Mutations in a minibinder against a bacterial hemerythrin-like protein

The target is a bacterial hemerythrin-like domain-containing protein. The site considered here is mostly helical and spans three stretches of the target: T11 to I22, G38 to Q48, and H56 to E67.

Target sequence: MALESELTALTNALRKLHLALIEHTRIAYERIYGLVAGPGELLQLLTQAPEFAWLHPLSELMAWVDELLDPKRDPRPQPEEAAVVRNELSRMLGITPDPAHPFAARYLPVLQDSPHAVMAHAAVREALRSLAAAMGAARSTE

Starting binder, 68 residues: SKKRKNRRLKRLVKRNIKTFEDYIIEFGDYDPDVIDEFFDAAEDFLDKQNADDEVYELVKKAKKRYYR

Backbone model:
Amino acid sequence: MALESELTALTNALRKLHLALIEHTRIAYERIYGLVAGPGELLQLLTQAPEFAWLHPLSELMAWVDELLDPKRDPRPQPEEAAVVRNELSRMLGITPDPAHPFAARYLPVLQDSPHAVMAHAAVREALRSLAAAMGAARSTE
Amino acid sequence: SKKRKNRRLKRLVKRNIKTFEDYIIEFGDYDPDVIDEFFDAAEDFLDKQNADDEVYELVKKAKKRYYR
């Protein structure tokens, strides 16, 4: 129960981070190639353009969390699964230092240029902290 | 492996649909042409990936939510 609530809160924070990163990447793309005509073209670029491909690992992690939270899924999310999500996301976002992580290398400069990304990063960081607390509580109720 | 690729595609398609829904909600853009353009782009992506029919069914189910 608490674990699922925290994973949901994490997904909500990640949605905002993801939109901020898309916005940043779109602006950089537009400086080179011209304005993106609308949301349909933007989504086509998200899936097909090399300039947006660096975002795919985050999209895949978010999709996995969505699968963990699927109402039809049985068993419900376990602390071990939440730990995998937390650990990988912490490495991706530079919260846990990993100099070789390719997403982090591309992501961390965005935090220098995008106030939206900074605010969303802080929200994700807080959601990860709350998730860790819920993971500890779930293991204690064996 | 082809099964692992299909699972990855299903994950990406589900996430992209949710991202599009968030975009529409955030910016209030319910134009039917925008909705059509998104789902056309999603199907075009799946064509390029040579996706199995089960992946296309995710897109078709999501599209139905917008064209009651």

All structures and binding changes are computed by a model, with nothing measured in the laboratory. Each mutant is built on and compared with the template, meaning the best design so far. Mutations are always in the binder. The starting design, which is the first template, has no reliably modelled position on the target.

R8K/P32E exchanges a basic residue in binder helix 1 and replaces a proline in helix 2, neither with defined contacts. In this variant, the predicted bond with the target is about as strong as in the template. K8 only grazes target E60 and E32 finds no lasting partner, so neither appears to supply an anchor. The template stays.

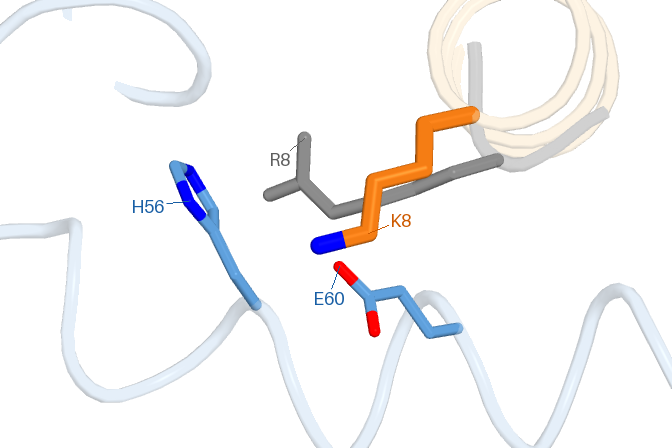
R8K near target H56 and E60, with the old side chain in gray, the new one in orange and target residues in blue. Throughout, dashed lines are the polar contacts of just the one model drawn; the description keeps to bonds found in a majority of the models.

D22W/V34A/E37N places a large aromatic in helix 1, and shortens one side chain and neutralizes another in helix 2. The original residues have no established partners. Carrying these mutations, the binder is predicted to bind much like the template. Its placement remains uncertain, and the mutations are dropped.

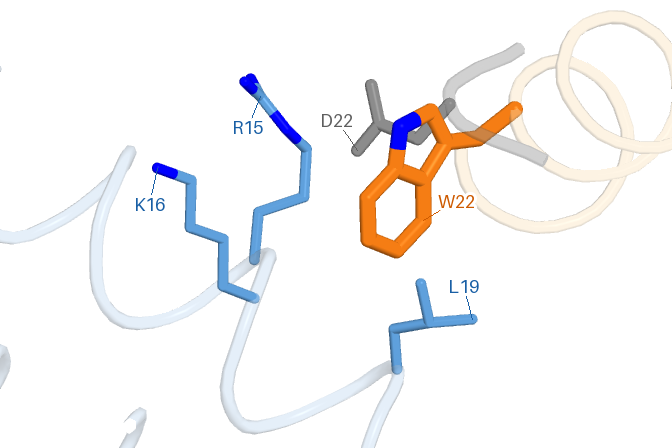
D22W with target R15, K16 and L19.

R7K/R11K/E37M replaces two helix 1 arginines and a helix 2 glutamate, again without known contacts. Once these mutations are made, the binder is expected to grip more loosely than the template. There is no dependable complex from which to explain the loss.

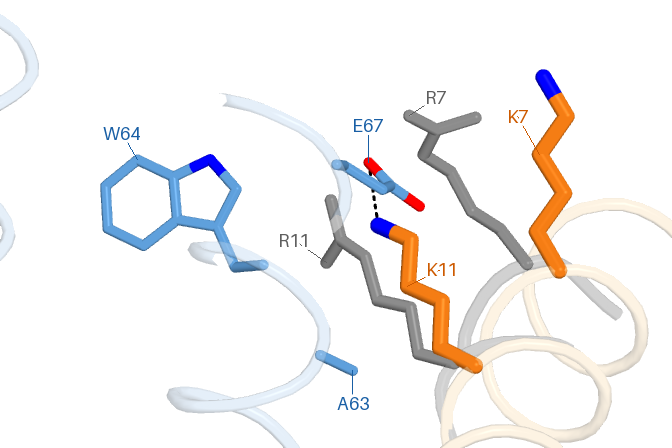
R11K and R7K with target A63, W64 and E67.

R7E/D22K reverses two charges in helix 1 of the same unplaced template. The predicted verdict is a loss. This mutant also lacks a credible binding position, so the cause is unclear and the starting design is retained.

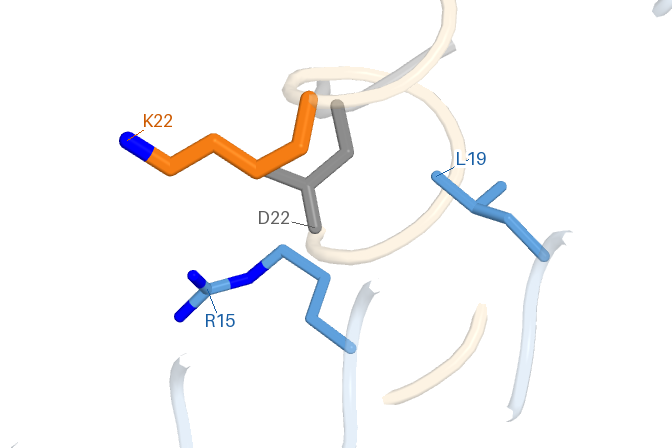
D22K with target R15 and L19.

R15M/V34D/F45Y/Q49E removes a positive charge from helix 1 and adds two acids and a hydroxyl to helix 2, at positions with no assigned contacts. Once it is introduced, the predicted interaction strengthens, and the mutant becomes the template. A defined interface appears: M15 lies against target S59, M62 and A63, D34 against target P39, and Y45 against target T47 and Q48. E49 has no stable partner. Methionine plausibly suits its uncharged patch better than arginine does, although the mutations cannot be credited separately.

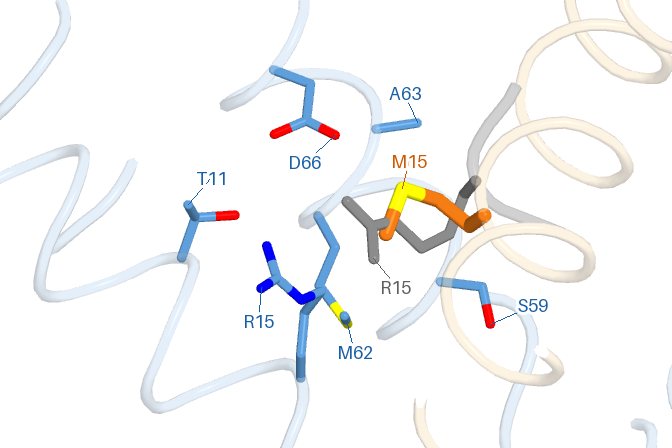
R15M with target T11, R15, S59, M62, A63 and D66.

N6Q/K18R/T19A alters helix 1. In the template, N6 has no regular contact, K18 forms a salt bridge with target D66, and T19 sits against target H18, L19 and I22, hydrogen bonding to the histidine. In this variant, the predicted bond is far stronger, and all three mutations are carried forward. Q6 stays free, A19 only brushes the threonine's former partners, and R18 keeps the bridge while resting against target R15 despite their like charges. Binder R11 shifts its packing from target E67 to E60, forming a salt bridge there, and binder K14 pairs with target D66. The smaller alanine may let the helix settle into better charge pairing, offsetting the polar contacts lost by binder N16 and E26.

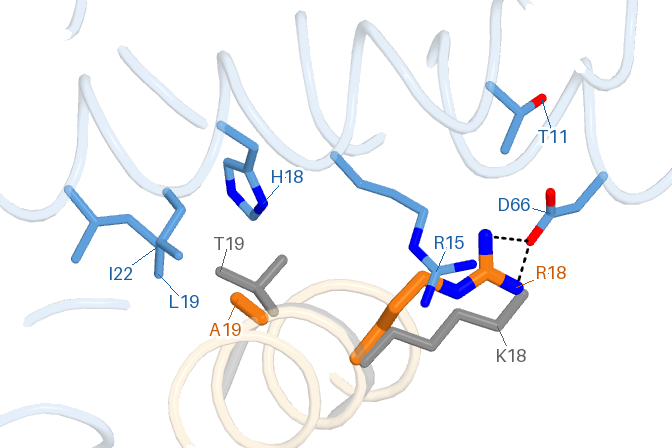
T19A and K18R with target T11, R15, H18, L19, I22 and D66.

A19M/D22E lengthens two helix 1 residues: A19, lightly touching target H18, L19 and I22, and D22, paired with target R15. Carrying these mutations, the binder is predicted to be far weaker than the template. M19 presses on target L19 and I22, and E22 keeps the salt bridge, but binder R11 and K14 lose their bridges to target E60 and D66. The added bulk may displace the helix.

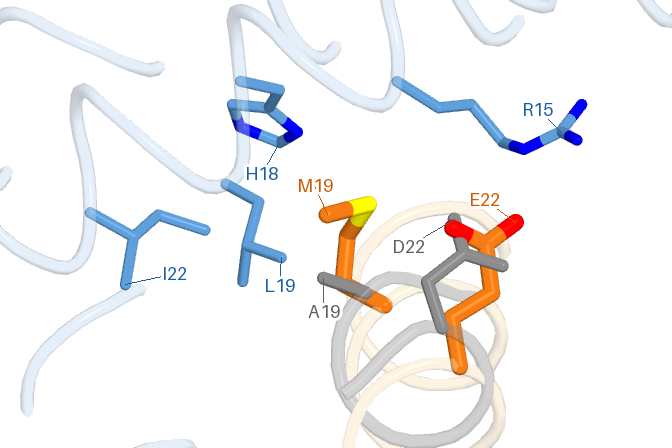
A19M and D22E with target R15, H18, L19 and I22.

D34K/F38T changes two helix 2 residues that rest on target P39, with F38 also covering target L43. Once these mutations are made, the expected grip is much looser. K34 disengages, and T38 moves to target G40, hydrogen bonding to its backbone. Binder N16 gains hydrogen bonds, while binder R11 leaves target E60. The new polar contacts probably cannot replace an aromatic ring over nonpolar surface, though the charge reversal may also contribute.

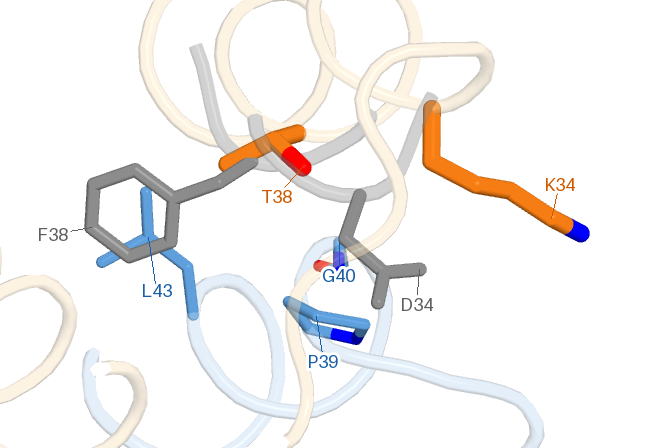
F38T and D34K with target P39, G40 and L43.

K14T/D34Y replaces the helix 1 lysine bridging to target D66 and the helix 2 aspartate beside target P39. The predicted verdict is a large loss. T14 has no lasting contact, Y34 still meets the proline, and binder A41 separates from target L43. Either the missing charge pair or crowding of helix 2 by the tyrosine could be responsible.

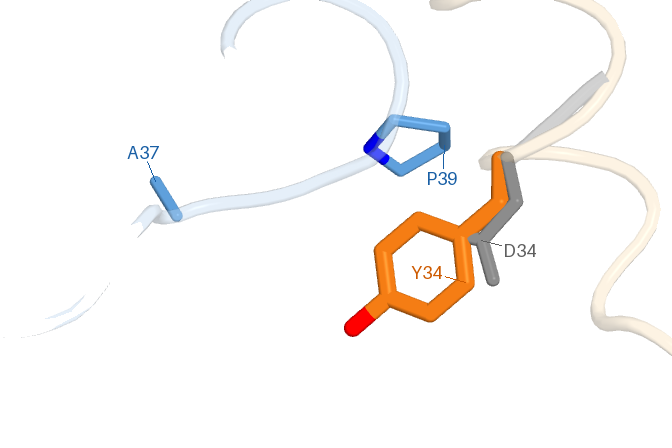
D34Y with target A37 and P39.

R8K/Y23Q changes two helix 1 residues in marginal contact, R8 with target E60 and Y23 with target L19. Once it is introduced, the modelled interaction strengthens, and this mutant becomes the template. K8 remains as peripheral as the arginine, whereas Q23 settles against target L19. The flexible glutamine may fit there more easily than a rigid ring, making it the likelier contributor, though it is not tested alone.

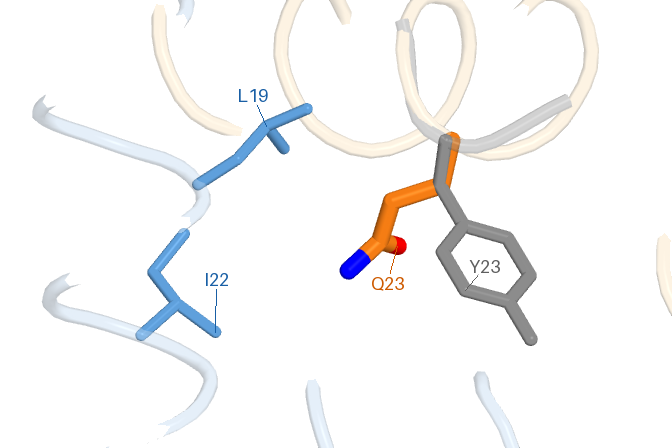
Y23Q with target L19 and I22.

A19S/F20W/A41E involves both helices. A19 skims target H18, L19 and I22, F20 rests on target P39, and A41 lies against target G40 and L43. In this variant, the predicted bond is far weaker than in the template. The binder can no longer be placed reliably. All three side chains grow at contact points, so crowding is plausible, as is a penalty for burying the new glutamate.

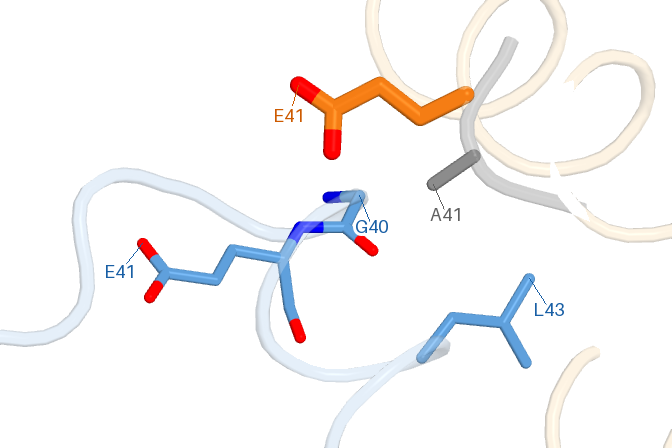
A41E with target G40, E41 and L43.

A19P/Q23H replaces two helix 1 residues facing target L19, the alanine lightly and the glutamine more fully. Carrying these mutations, the binder is predicted to be much weaker. No trustworthy complex emerges. Proline cannot donate a backbone hydrogen bond and may distort the helix where it crosses the site, although the histidine's effect is unresolved.

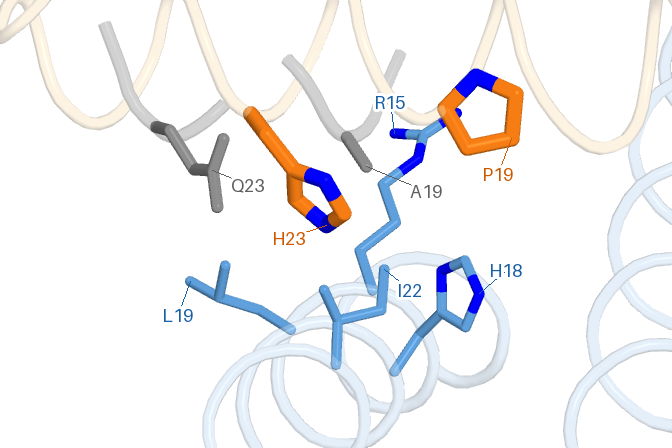
Q23H and A19P with target R15, H18, L19 and I22.

M15N/R18W/D22N/K48S alters M15, on target S59, M62 and A63; R18 and D22, bridged to target D66 and R15 respectively; and K48, a helix 2 residue just reaching target Q48. Once these mutations are made, the expected grip is far looser. The binding position becomes uncertain, perhaps because helix 1 gives up complementary charges and nonpolar packing together.

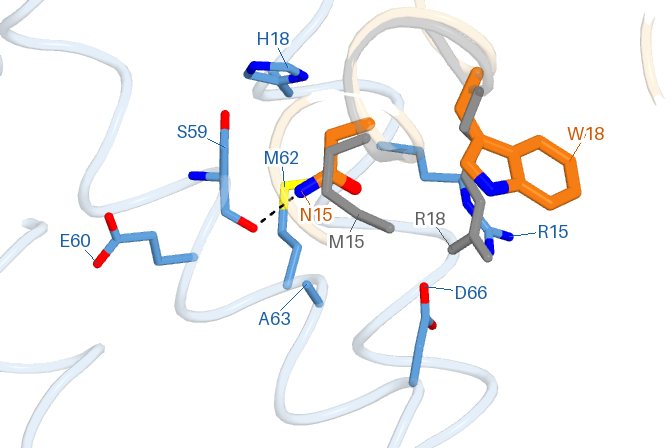
M15N and R18W with target R15, H18, S59, E60, M62, A63 and D66.

M15S/D22E/E37Y/F38M again changes the M15 contact around target M62 and the D22 bridge to target R15. In helix 2, it replaces E37, which skirts target G38 to G40, and F38, on target P39 and L43. The predicted verdict is a large loss. E22 keeps its bridge and Y37 meets target G40, but S15 retains only target S59 and M38 only target L43. Binder R11 and K14 lose their bridges to target E60 and D66. Reduced nonpolar packing by both helices is a possible cause.

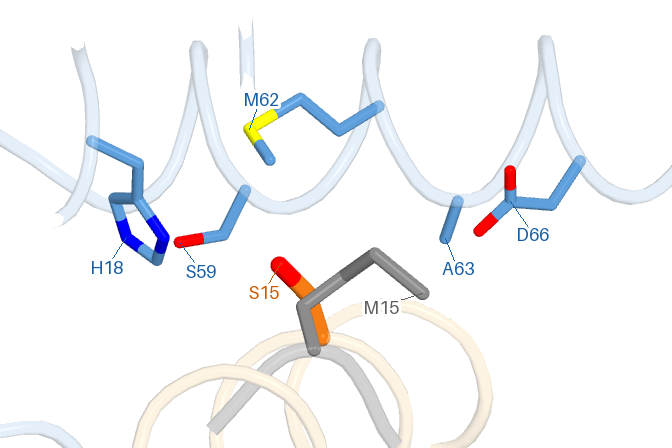
M15S with target H18, S59, M62, A63 and D66.

R18M/Y45D removes the helix 1 arginine paired with target D66 and the helix 2 ring lying on target T47 and Q48. Once it is introduced, the predicted interaction weakens. M18 touches only target R15, and binder K14 also lets go of target D66. D45 hydrogen bonds to target T47 and Q48, and helix 2 gains contact with target Q44 as binder A41 leaves target L43. These polar gains apparently do not make up for the lost ring and charge pairs.

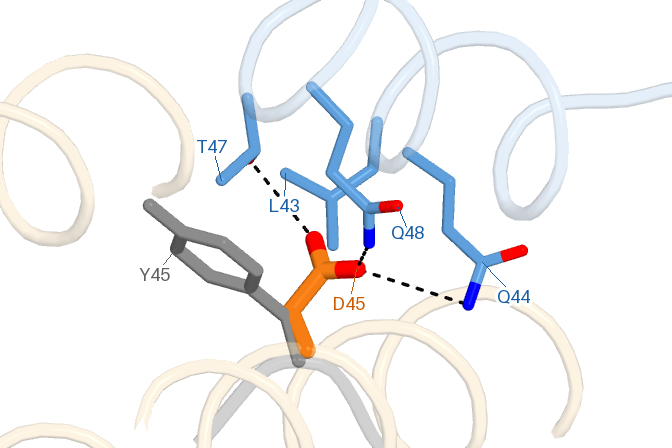
Y45D with target L43, Q44, T47 and Q48.

M15G/R18M/Q23M/R68Q replaces M15, on target S59, M62 and A63; R18, bridged to target D66; Q23, on target L19; and the unengaged terminal R68. In this variant, the predicted bond is about as strong as in the template, which is retained. G15 makes only faint contact and Q68 none that lasts. However, M18 spreads over target R15, M62 and D66, M23 reaches target L19, I22 and L42, and binder K8 takes over the target E60 bridge from binder R11. The new methionines may compensate for the one removed. Neither M15 nor R18 is therefore indispensable, which suggests that Y45D contributes to the preceding loss.

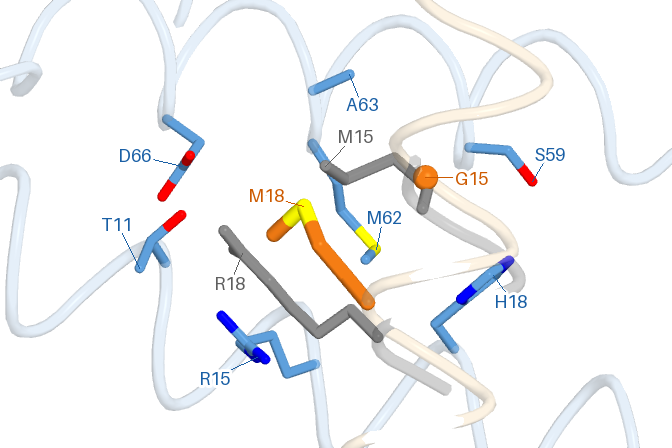
R18M and M15G with target T11, R15, H18, S59, M62, A63 and D66.

M15N/F38L/A41S changes M15, on the patch around target M62, and the helix 2 pair F38 and A41, which together cover target P39, G40 and L43. Carrying these mutations, the binder is predicted to be far weaker. N15 keeps only target S59, L38 loses target P39, and S41 gives up target L43 while hydrogen bonding to the target G40 backbone. Binder R11 also loses its bridge to target E60. The likely problem is that nonpolar contact shrinks with nothing comparable to replace it.

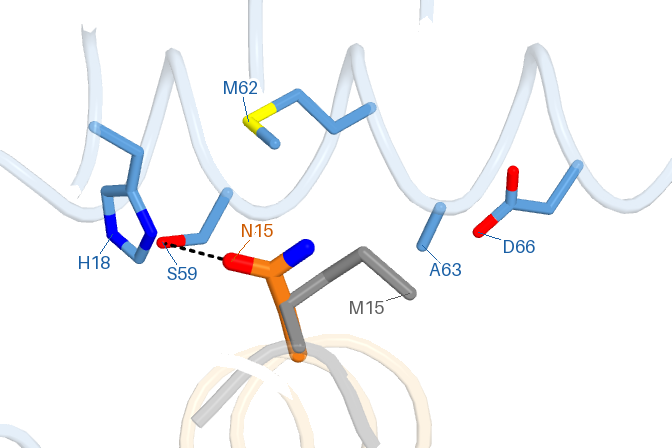
M15N with target H18, S59, M62, A63 and D66.

L9I/V13I makes conservative changes at two helix 1 positions without persistent target contacts. Once they are made, the binder is expected to grip about as tightly as the template. I9 remains unengaged, I13 reaches target L43 and binder Y30 meets target P39, while binder K14 loses its bridge to target D66. These changes may offset one another, and the template stays.

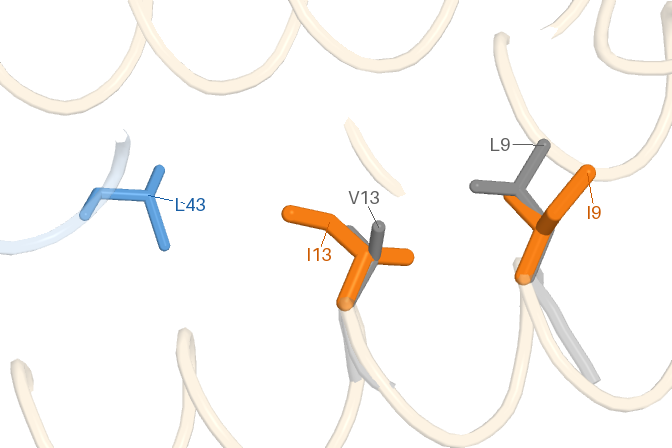
V13I and L9I with target L43.

The best design overall combines R15M/V34D/F45Y/Q49E, N6Q/K18R/T19A and R8K/Y23Q. It is predicted to bind far better than the start, with a confidently modelled interface.

Final sequence: SKKRKQRKLKRLVKMNIRAFEDQIIEFGDYDPDDIDEFFDAAEDYLDKENADDEVYELVKKAKKRYYR

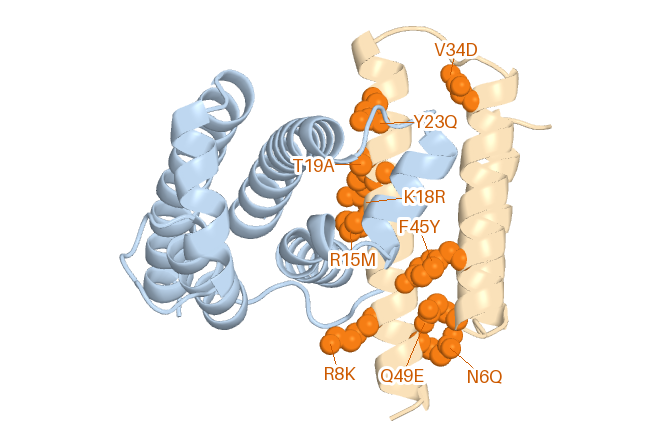
The final complex, with the target in pale blue, the binder in pale orange and side chains that differ from the start as orange spheres.

The predictions favor a helix 1 that matches the target's charges. Basic residues at binder positions 11, 14 and 18 meet target E60, E67 and D66, and an aspartate at 22 meets target R15, though individual bridges can be traded for other contacts. They also favor nonpolar packing near target M62, supplied by binder M15 or possibly by methionine at 18. Position 19 fares best as alanine, and position 23 takes a flexible side chain against target L19. Binder L12 adds contact with target T47 and H56, and binder N16 with target L43 and L46.

Over target P39, G40 and L43, the favored binder residues are aromatic F20 and F38, a small A41 and a short, acidic D34, with aromatic Y45 on target T47 and Q48. Every mutant that replaces F38, A41, D34 or A19 in a template containing them is predicted to bind far more weakly, although each carries other mutations too. The predictions argue against bulk or proline at position 19, larger or polar residues at 41, and trading the helix 2 aromatic rings for small hydrogen-bonding side chains.